The target, a bacterial BrnT family toxin: MLINYDPNKSNKNITERGLSFDEVAFFEWKTAIIKQDERFHYPEPRFVAVGFLKGRLHVLCFTPIQNGVRVISFRKANKREVKHYEAIQSSN

The starting binder, a nanobody (VHH): EVKLVESGGGLVQPGGSLRLSCAASGFTFSSFALAWYRQTPGKQRDLVADISSSGAAKYGDSVKGRFTISRDNTKNTVYLQMNSLKPEDTAVYYCTALGIRRTGGPEPYMSWGQGTQVTVSS

This is the structural model for those sequences.
Amino acid sequence: MLINYDPNKSNKNITERGLSFDEVAFFEWKTAIIKQDERFHYPEPRFVAVGFLKGRLHVLCFTPIQNGVRVISFRKANKREVKHYEAIQSSN
Amino acid sequence: EVKLVESGGGLVQPGGSLRLSCAASGFTFSSFALAWYRQTPGKQRDLVADISSSGAAKYGDSVKGRFTISRDNTKNTVYLQMNSLKPEDTAVYYCTALGIRRTGGPEPYMSWGQGTQVTVSS
Repeated sequence: MLINYDPNKSNKNITERGLSFDEVAFFEWKTAIIKQDERFHYPEPRFVAVGFLKGRLHVLCFTPIQNGVRVISFRKANKREVKHYEAIQSSN
Repeated sequence: EVKLVESGGGLVQPGGSLRLSCAASGFTFSSFALAWYRQTPGKQRDLVADISSSGAAKYGDSVKGRFTISRDNTKNTVYLQMNSLKPEDTAVYYCTALGIRRTGGPEPYMSWGQGTQVTVSS
């Protein structure tokens, strides 16, 4: 999977969160919950995935590209997002 | 197999109108975002308009107020109505589909059509 991003955004994320956008290569897509993000007018279609990275739920904002993704933002999930993920998985 | 086929391009005079169509198959159309891009020779593809799975439309600044994107989920087709055409709208127009395929669990997916030529010339 191709991982594309603005290097400046990844560097800022490392500084602020200790989390490189390169780690998206290990994001667990198969168990992720994914929705299109329609909250704002974005220049391109955006999607939000909640899924595991190294045993912790993370929130990945991205746009699909051919054979991969463009990473817009990447962070750990907060408590509300973890509860939402767990509720969806238990209803399945 | 995802397939996107654009049609409706052609030669039109400045101020004229064209309606582009993109017929789609091989995926759950209603769950995908659709978009139109355009490209002139030697340049990268530019986003013209997109429409979400719920029908929310967004436009590039150069086409706002002149172009309208729409979708018909019963016909698996996305449209671009282009009014008040200008010579700078001359390009190959590409349909795209962006979404999540679920054939082996969720995965991001994007596909391009082959394009249709629009030429705006007096």

The site combines hydrophobic target residues, including W29, I34, F47, F62, P64 and V69, with a more polar stretch running from Q36 to P45. The binder's CDR3 loop lies over the hydrophobic part through L98, I100, P106, P108 and M110. In CDR2, S52 and S54 hydrogen-bond to target E38, while A33 in CDR1 rests against target P45.

Every structure here is a computed model of the two proteins together, and every binding outcome is predicted from such models rather than measured. Numbering runs sequentially along each chain, without an antibody scheme. All mutations are in the binder, and each candidate is compared with the baseline, the best design so far.

## Candidate 1: P108→W

P108→W sends computed binding sharply down. In the baseline, this CDR3 proline nestles among target M1, W29, F62, P64 and V69. With tryptophan, the binder has no reliable modeled position on the target. Both side chains are largely nonpolar, so the likely problem is shape, or the loss of proline's constraint on the backbone.

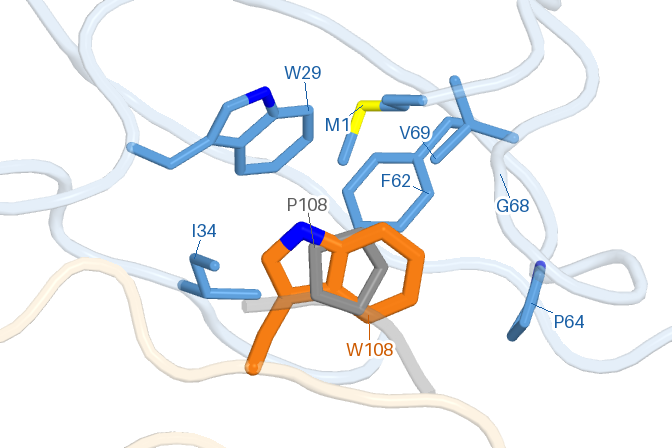
P108→W, with the old side chain in gray, the new one in orange, and target residues including W29, F62 and P64 in blue. In every panel, a dashed line is a polar contact in that particular model; the text counts only contacts that most of the models share.

## Candidate 2: L34→M

With L34→M in CDR1, the design ranks far worse. L34 makes no consistent contact with the target, yet the methionine variant yields no convincing complex. Contacts do not explain this. The position usually faces a nanobody's core, so leucine may help support the binding loops.

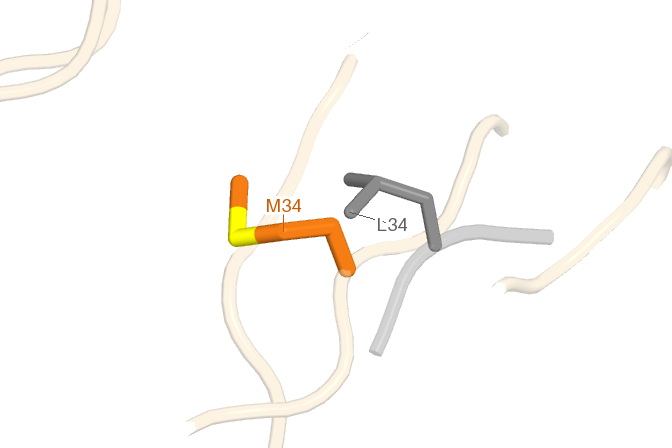
L34→M, with no target residue near enough to show.

## Candidate 3: P106→V

P106→V raises predicted affinity and becomes part of the baseline. The CDR3 proline lies against target K30 and I34, whereas valine meets K30 and W29. Elsewhere, framework L47 gains contact with target P43, binder A33 loses target P45, and binder I100 loses target F47 and F62. Valine's branched hydrocarbon may suit the tryptophan ring, though the wider rearrangement could also contribute.

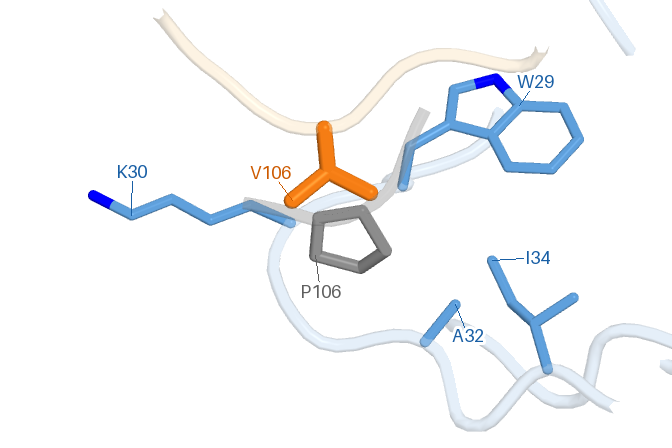
P106→V beside target W29, K30, A32 and I34.

## Candidate 4: K58→N

Computed binding is about the same after K58→N, so lysine stays. In CDR2, K58 hydrogen-bonds to the backbone of target F40 and leans on H41. Asparagine still touches target H41 and hydrogen-bonds to both it and the Y42 backbone, while binder L47 loses target P43. This looks like an even exchange between two polar arrangements.

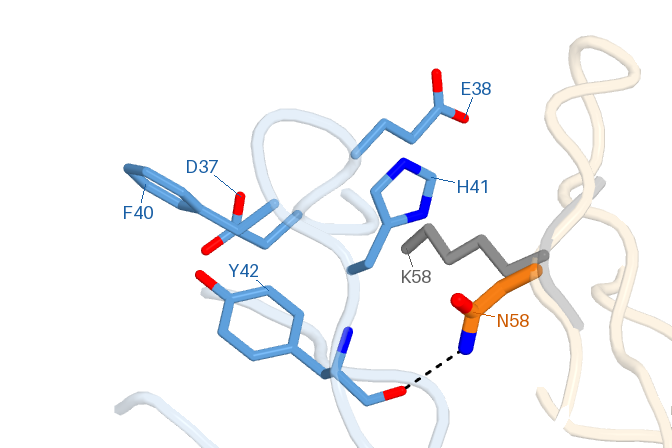
K58→N near target E38, F40, H41 and Y42.

## Candidate 5: S53→E

S53→E leaves the ranking essentially unchanged and is not kept. Serine and glutamate both merely graze target Q36 from this CDR2 position, which suggests that the extra length and negative charge have little to act on.

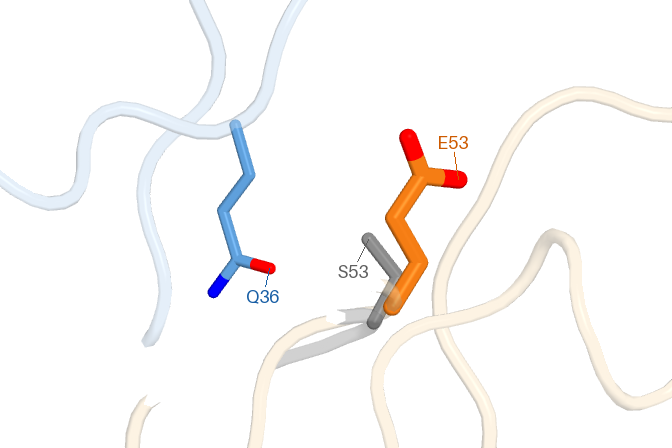
S53→E next to target Q36.

## Candidate 6: M110→I

Predicted affinity is lower with M110→I. Both CDR3 side chains sit against target P64 and I65, and binder L47 even gains target E44, so the contacts offer no clear cause. Flexible methionine may follow this surface better than isoleucine, which branches next to the backbone.

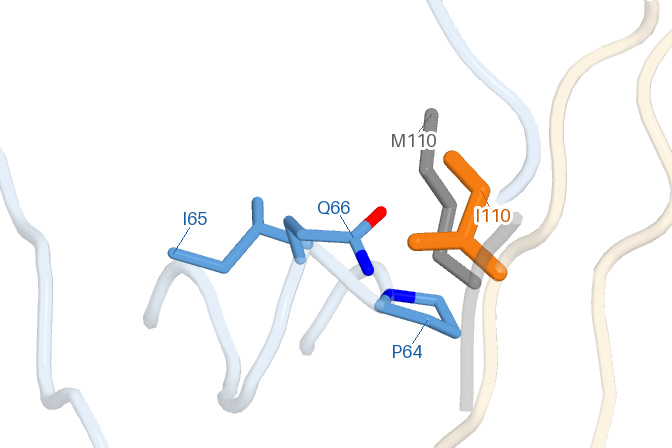
M110→I alongside target P64, I65 and Q66.

## Candidate 7: P108→I

The P108→I variant ranks much worse. Proline's fit among target M1, W29, F62, P64 and V69 gives way to a complex too uncertain to interpret. Isoleucine is considerably smaller than tryptophan and strongly hydrophobic, so being greasy is apparently not enough for this pocket.

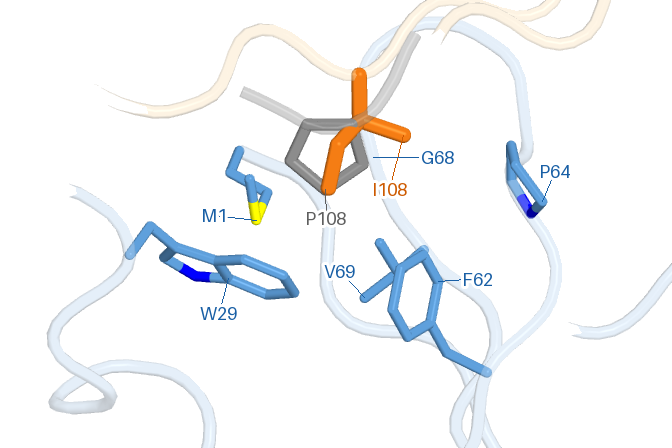
P108→I among target M1, W29, F62, P64 and V69.

## Candidate 8: A33→T

Computed binding goes up with A33→T, which joins V106 in the baseline. The CDR1 alanine only brushes target Q36 and F47. Threonine hydrogen-bonds to target Q36 and fits against both Q36 and P45, while binder L47 picks up target E44. Carrying a hydroxyl and a methyl group, threonine seems well matched to a spot where a polar amide lies beside a nonpolar ring.

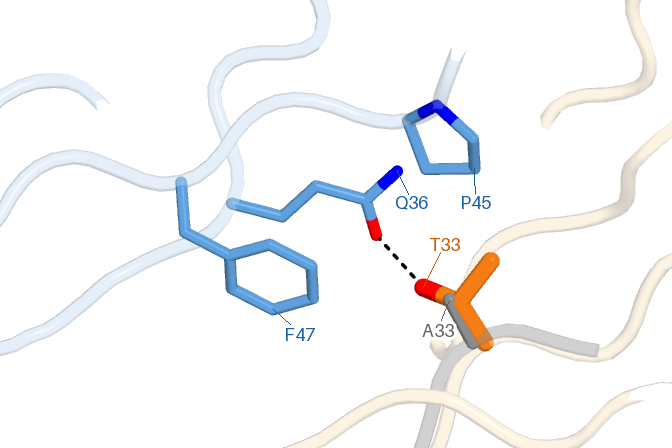
A33→T with target Q36, P45 and F47.

## Candidate 9: P108→V

P108→V lowers predicted affinity by a wide margin. The binder can no longer be placed with confidence, so it is unclear what becomes of the contacts around target W29, F62 and P64. Valine is close to proline in size, which points toward the ring itself as the important feature.

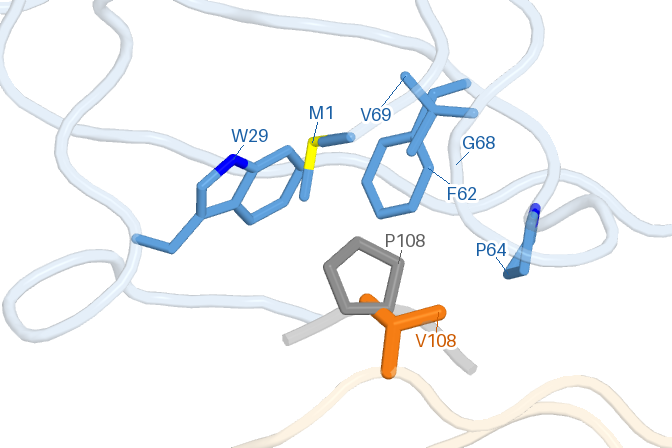
P108→V overlaid on the baseline pose, with target residues including W29, F62 and P64.

## Candidate 10: P108→Y

With P108→Y, computed binding falls steeply. Tyrosine might seem a natural partner for target W29 and F62, the aromatic residues that proline touches, but no dependable binding arrangement emerges. An aromatic side chain probably reproduces neither proline's compact shape nor its hold on the loop.

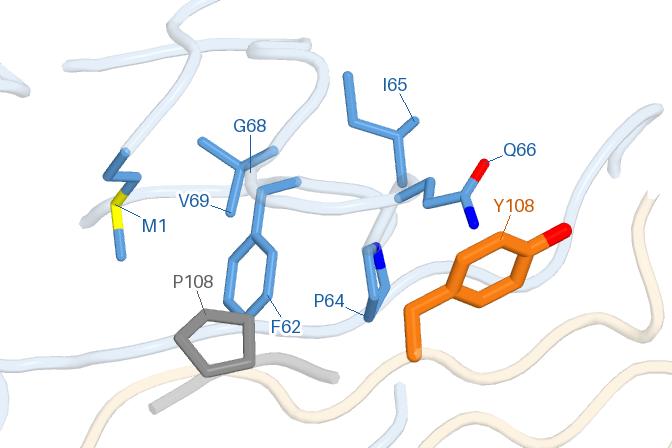
P108→Y overlaid on the baseline pose, near target M1, F62, P64 and V69.

## Candidate 11: G99→K

G99→K ranks far worse than the baseline. This CDR3 glycine makes only glancing contact with target F47 and P64, and the lysine variant's placement is uncertain. There may be no room for a long, charged side chain by that nonpolar surface, or the loop may need glycine's backbone freedom.

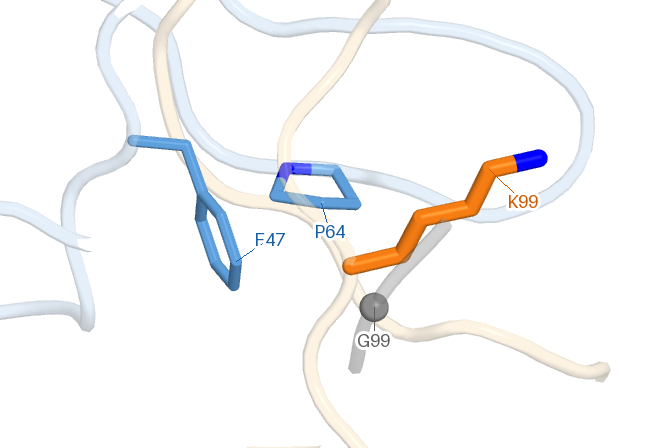
G99→K overlaid on the baseline pose, beside target F47 and P64.

## Candidate 12: G105→P

Predicted affinity is higher with G105→P, and it is carried forward alongside T33 and V106. Neither glycine nor proline keeps a contact with the target from this CDR3 position. The gains appear elsewhere: binder A56 meets target E38, and framework W112 reaches target Q66. Because proline restricts backbone rotation, a plausible reading is that it steadies CDR3 in a shape that seats the binder better.

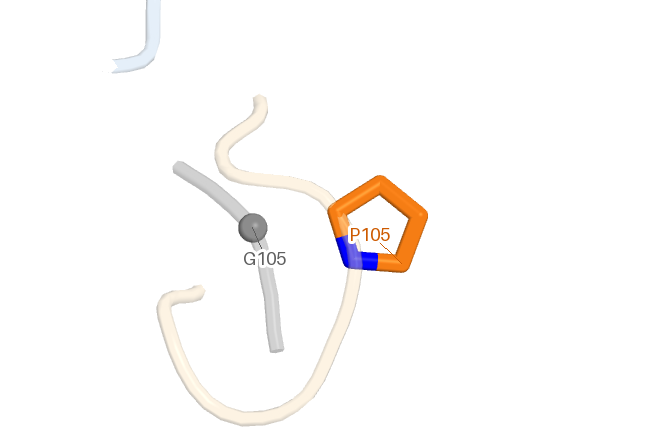
G105→P, with no target residue close enough to appear.

## Candidate 13: D50→F

D50→F brings computed binding down. The CDR2 aspartate hydrogen-bonds to target Q36 and touches P45. Phenylalanine contacts target E44 and P45 but cannot make that bond, and binder L47 loses target H41, P43 and E44. The missing bond is one likely cost, and the bulky ring may also disturb the neighboring framework contacts.

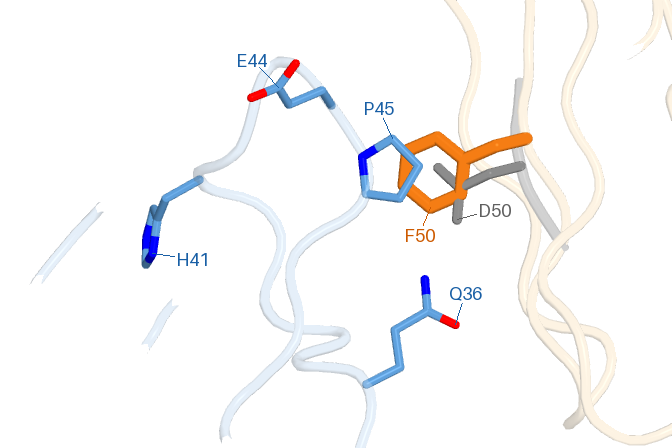
D50→F near target Q36, H41, E44 and P45.

## Candidate 14: T33→S

After T33→S, the design ranks much worse. Threonine presses against target Q36 and hydrogen-bonds to it, while serine only skims Q36 and P45. Binder L47, A56 and K58 also lose target H41, E38 and F40, respectively. Serine retains a hydroxyl, so threonine's methyl group probably matters for filling space and aiming the bond.

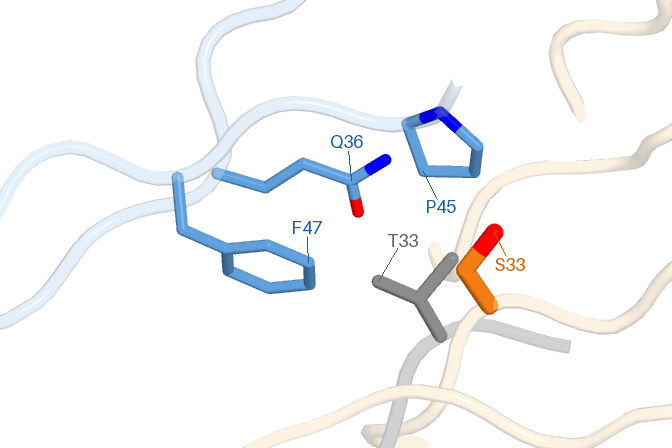
T33→S beside target Q36, P45 and F47.

## Candidate 15: V106→E

V106→E causes a large drop in predicted affinity. Valine rests on target W29 and K30, whereas glutamate hardly engages either. A salt bridge to the lysine might be expected, but none appears. The patch seems to act as a nonpolar surface, presumably formed by the tryptophan ring and the lysine's hydrocarbon stem.

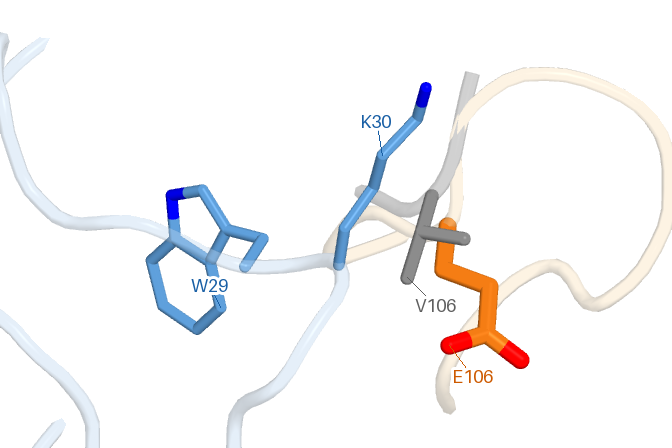
V106→E next to target W29 and K30.

## Candidate 16: S52→N

Computed binding goes down sharply with S52→N. Serine hydrogen-bonds to target E38 and sits snugly against it. Asparagine keeps a bond to E38 but leans on target Q36 instead. Around it, binder S54 loses its hydrogen bond to target E38, binder A56 loses its contact with that same residue, and binder K58 loses target H41. The larger side chain appears to unsettle a closely fitted CDR2.

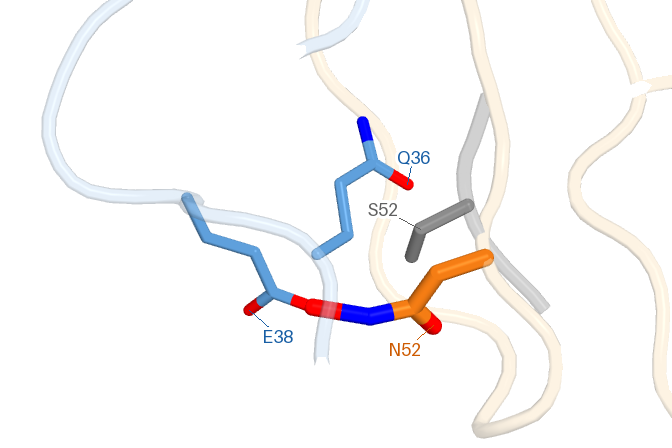
S52→N with target Q36 and E38.

## Candidate 17: M110→L

M110→L ranks worse. In the current baseline, methionine spans target P64, I65 and Q66. Leucine keeps P64 and I65 but misses Q66, as does binder W112. Taken with the isoleucine result, this suggests that a long, unbranched side chain suits the surface better than a shorter, branched one.

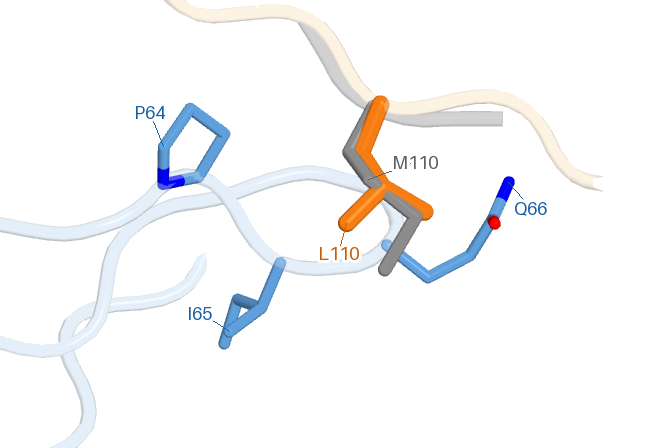
M110→L alongside target P64, I65 and Q66.

## Candidate 18: P108→L

Predicted affinity is far lower with P108→L. Where proline tucks against target M1, W29, F62, P64 and V69, leucine gives no trustworthy complex. It branches farther from the backbone than valine or isoleucine yet fares similarly, which again suggests a need for proline's ring.

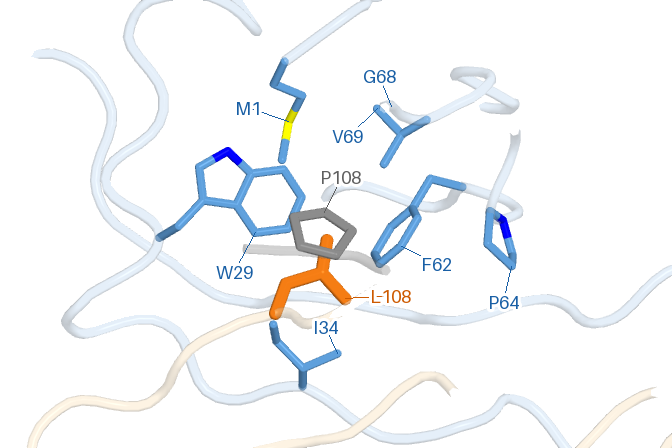
P108→L among target residues including M1, W29, F62 and P64.

## Candidate 19: D50→P

D50→P lowers computed binding, so aspartate stays. Proline gives up the hydrogen bond to target Q36 and the close contact with P45, leaving only faint contact with those residues and target H41. Phenylalanine and proline differ greatly in shape, so the lost bond is the simplest shared explanation.

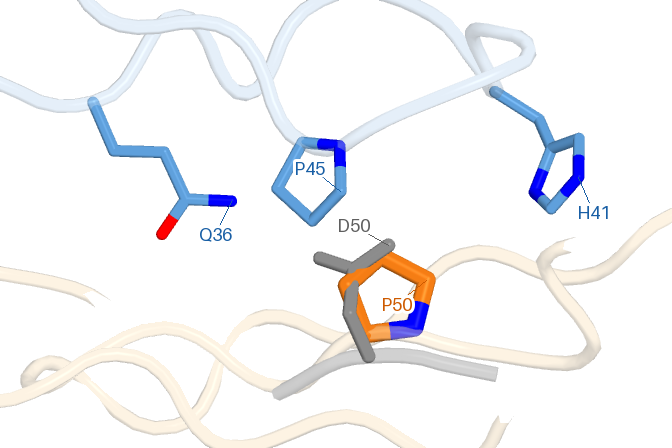
D50→P near target Q36, H41 and P45.

## The final design

The best design overall is candidate 12, which carries A33→T/G105→P/P106→V. It ranks far better than the start, and its interface is predicted with confidence.

Its sequence: EVKLVESGGGLVQPGGSLRLSCAASGFTFSSFTLAWYRQTPGKQRDLVADISSSGAAKYGDSVKGRFTISRDNTKNTVYLQMNSLKPEDTAVYYCTALGIRRTGPVEPYMSWGQGTQVTVSS

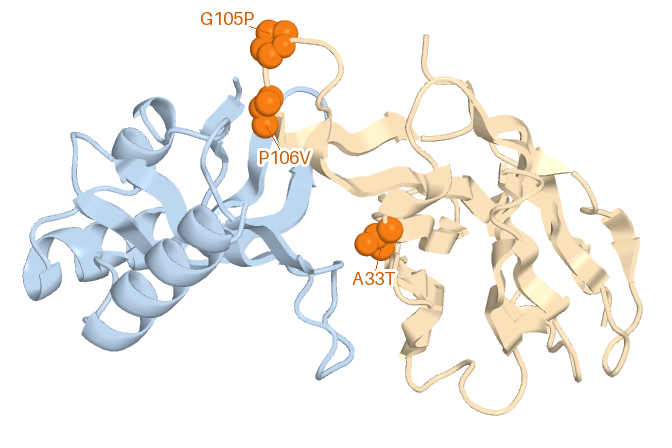
The whole final complex, with the target in pale blue, the binder in pale orange, and the side chains that differ from the start as orange spheres.

## What this target wants

Over the target's hydrophobic patch, the predictions favor proline at binder position 108, where every aromatic or aliphatic replacement tried ranks far worse. They prefer a small, nonpolar valine at 106 against target W29 and K30, and a flexible methionine at 110 along target P64 to Q66. Binder L98 and I100 add nonpolar contacts, and framework L47 and W112 extend the interface, though none of these is varied here.

On the polar side, the predictions favor short hydrogen-bonding side chains: binder T33 and D50 for target Q36, and binder S52, accompanied by S54, for target E38. Positions 53 and 58 each tolerate the polar alternative tried. Binder residues with little or no contact count too, with L34, G99 and P105 preferred, probably for their effect on loop shape.

For higher predicted affinity, the changes to avoid are replacing P108, putting lysine at 99 or glutamate at 106, branching at 110, and methionine at 34. Near target Q36 and E38, the models also disfavor shrinking binder T33, enlarging S52 or giving up the hydrogen bond from D50.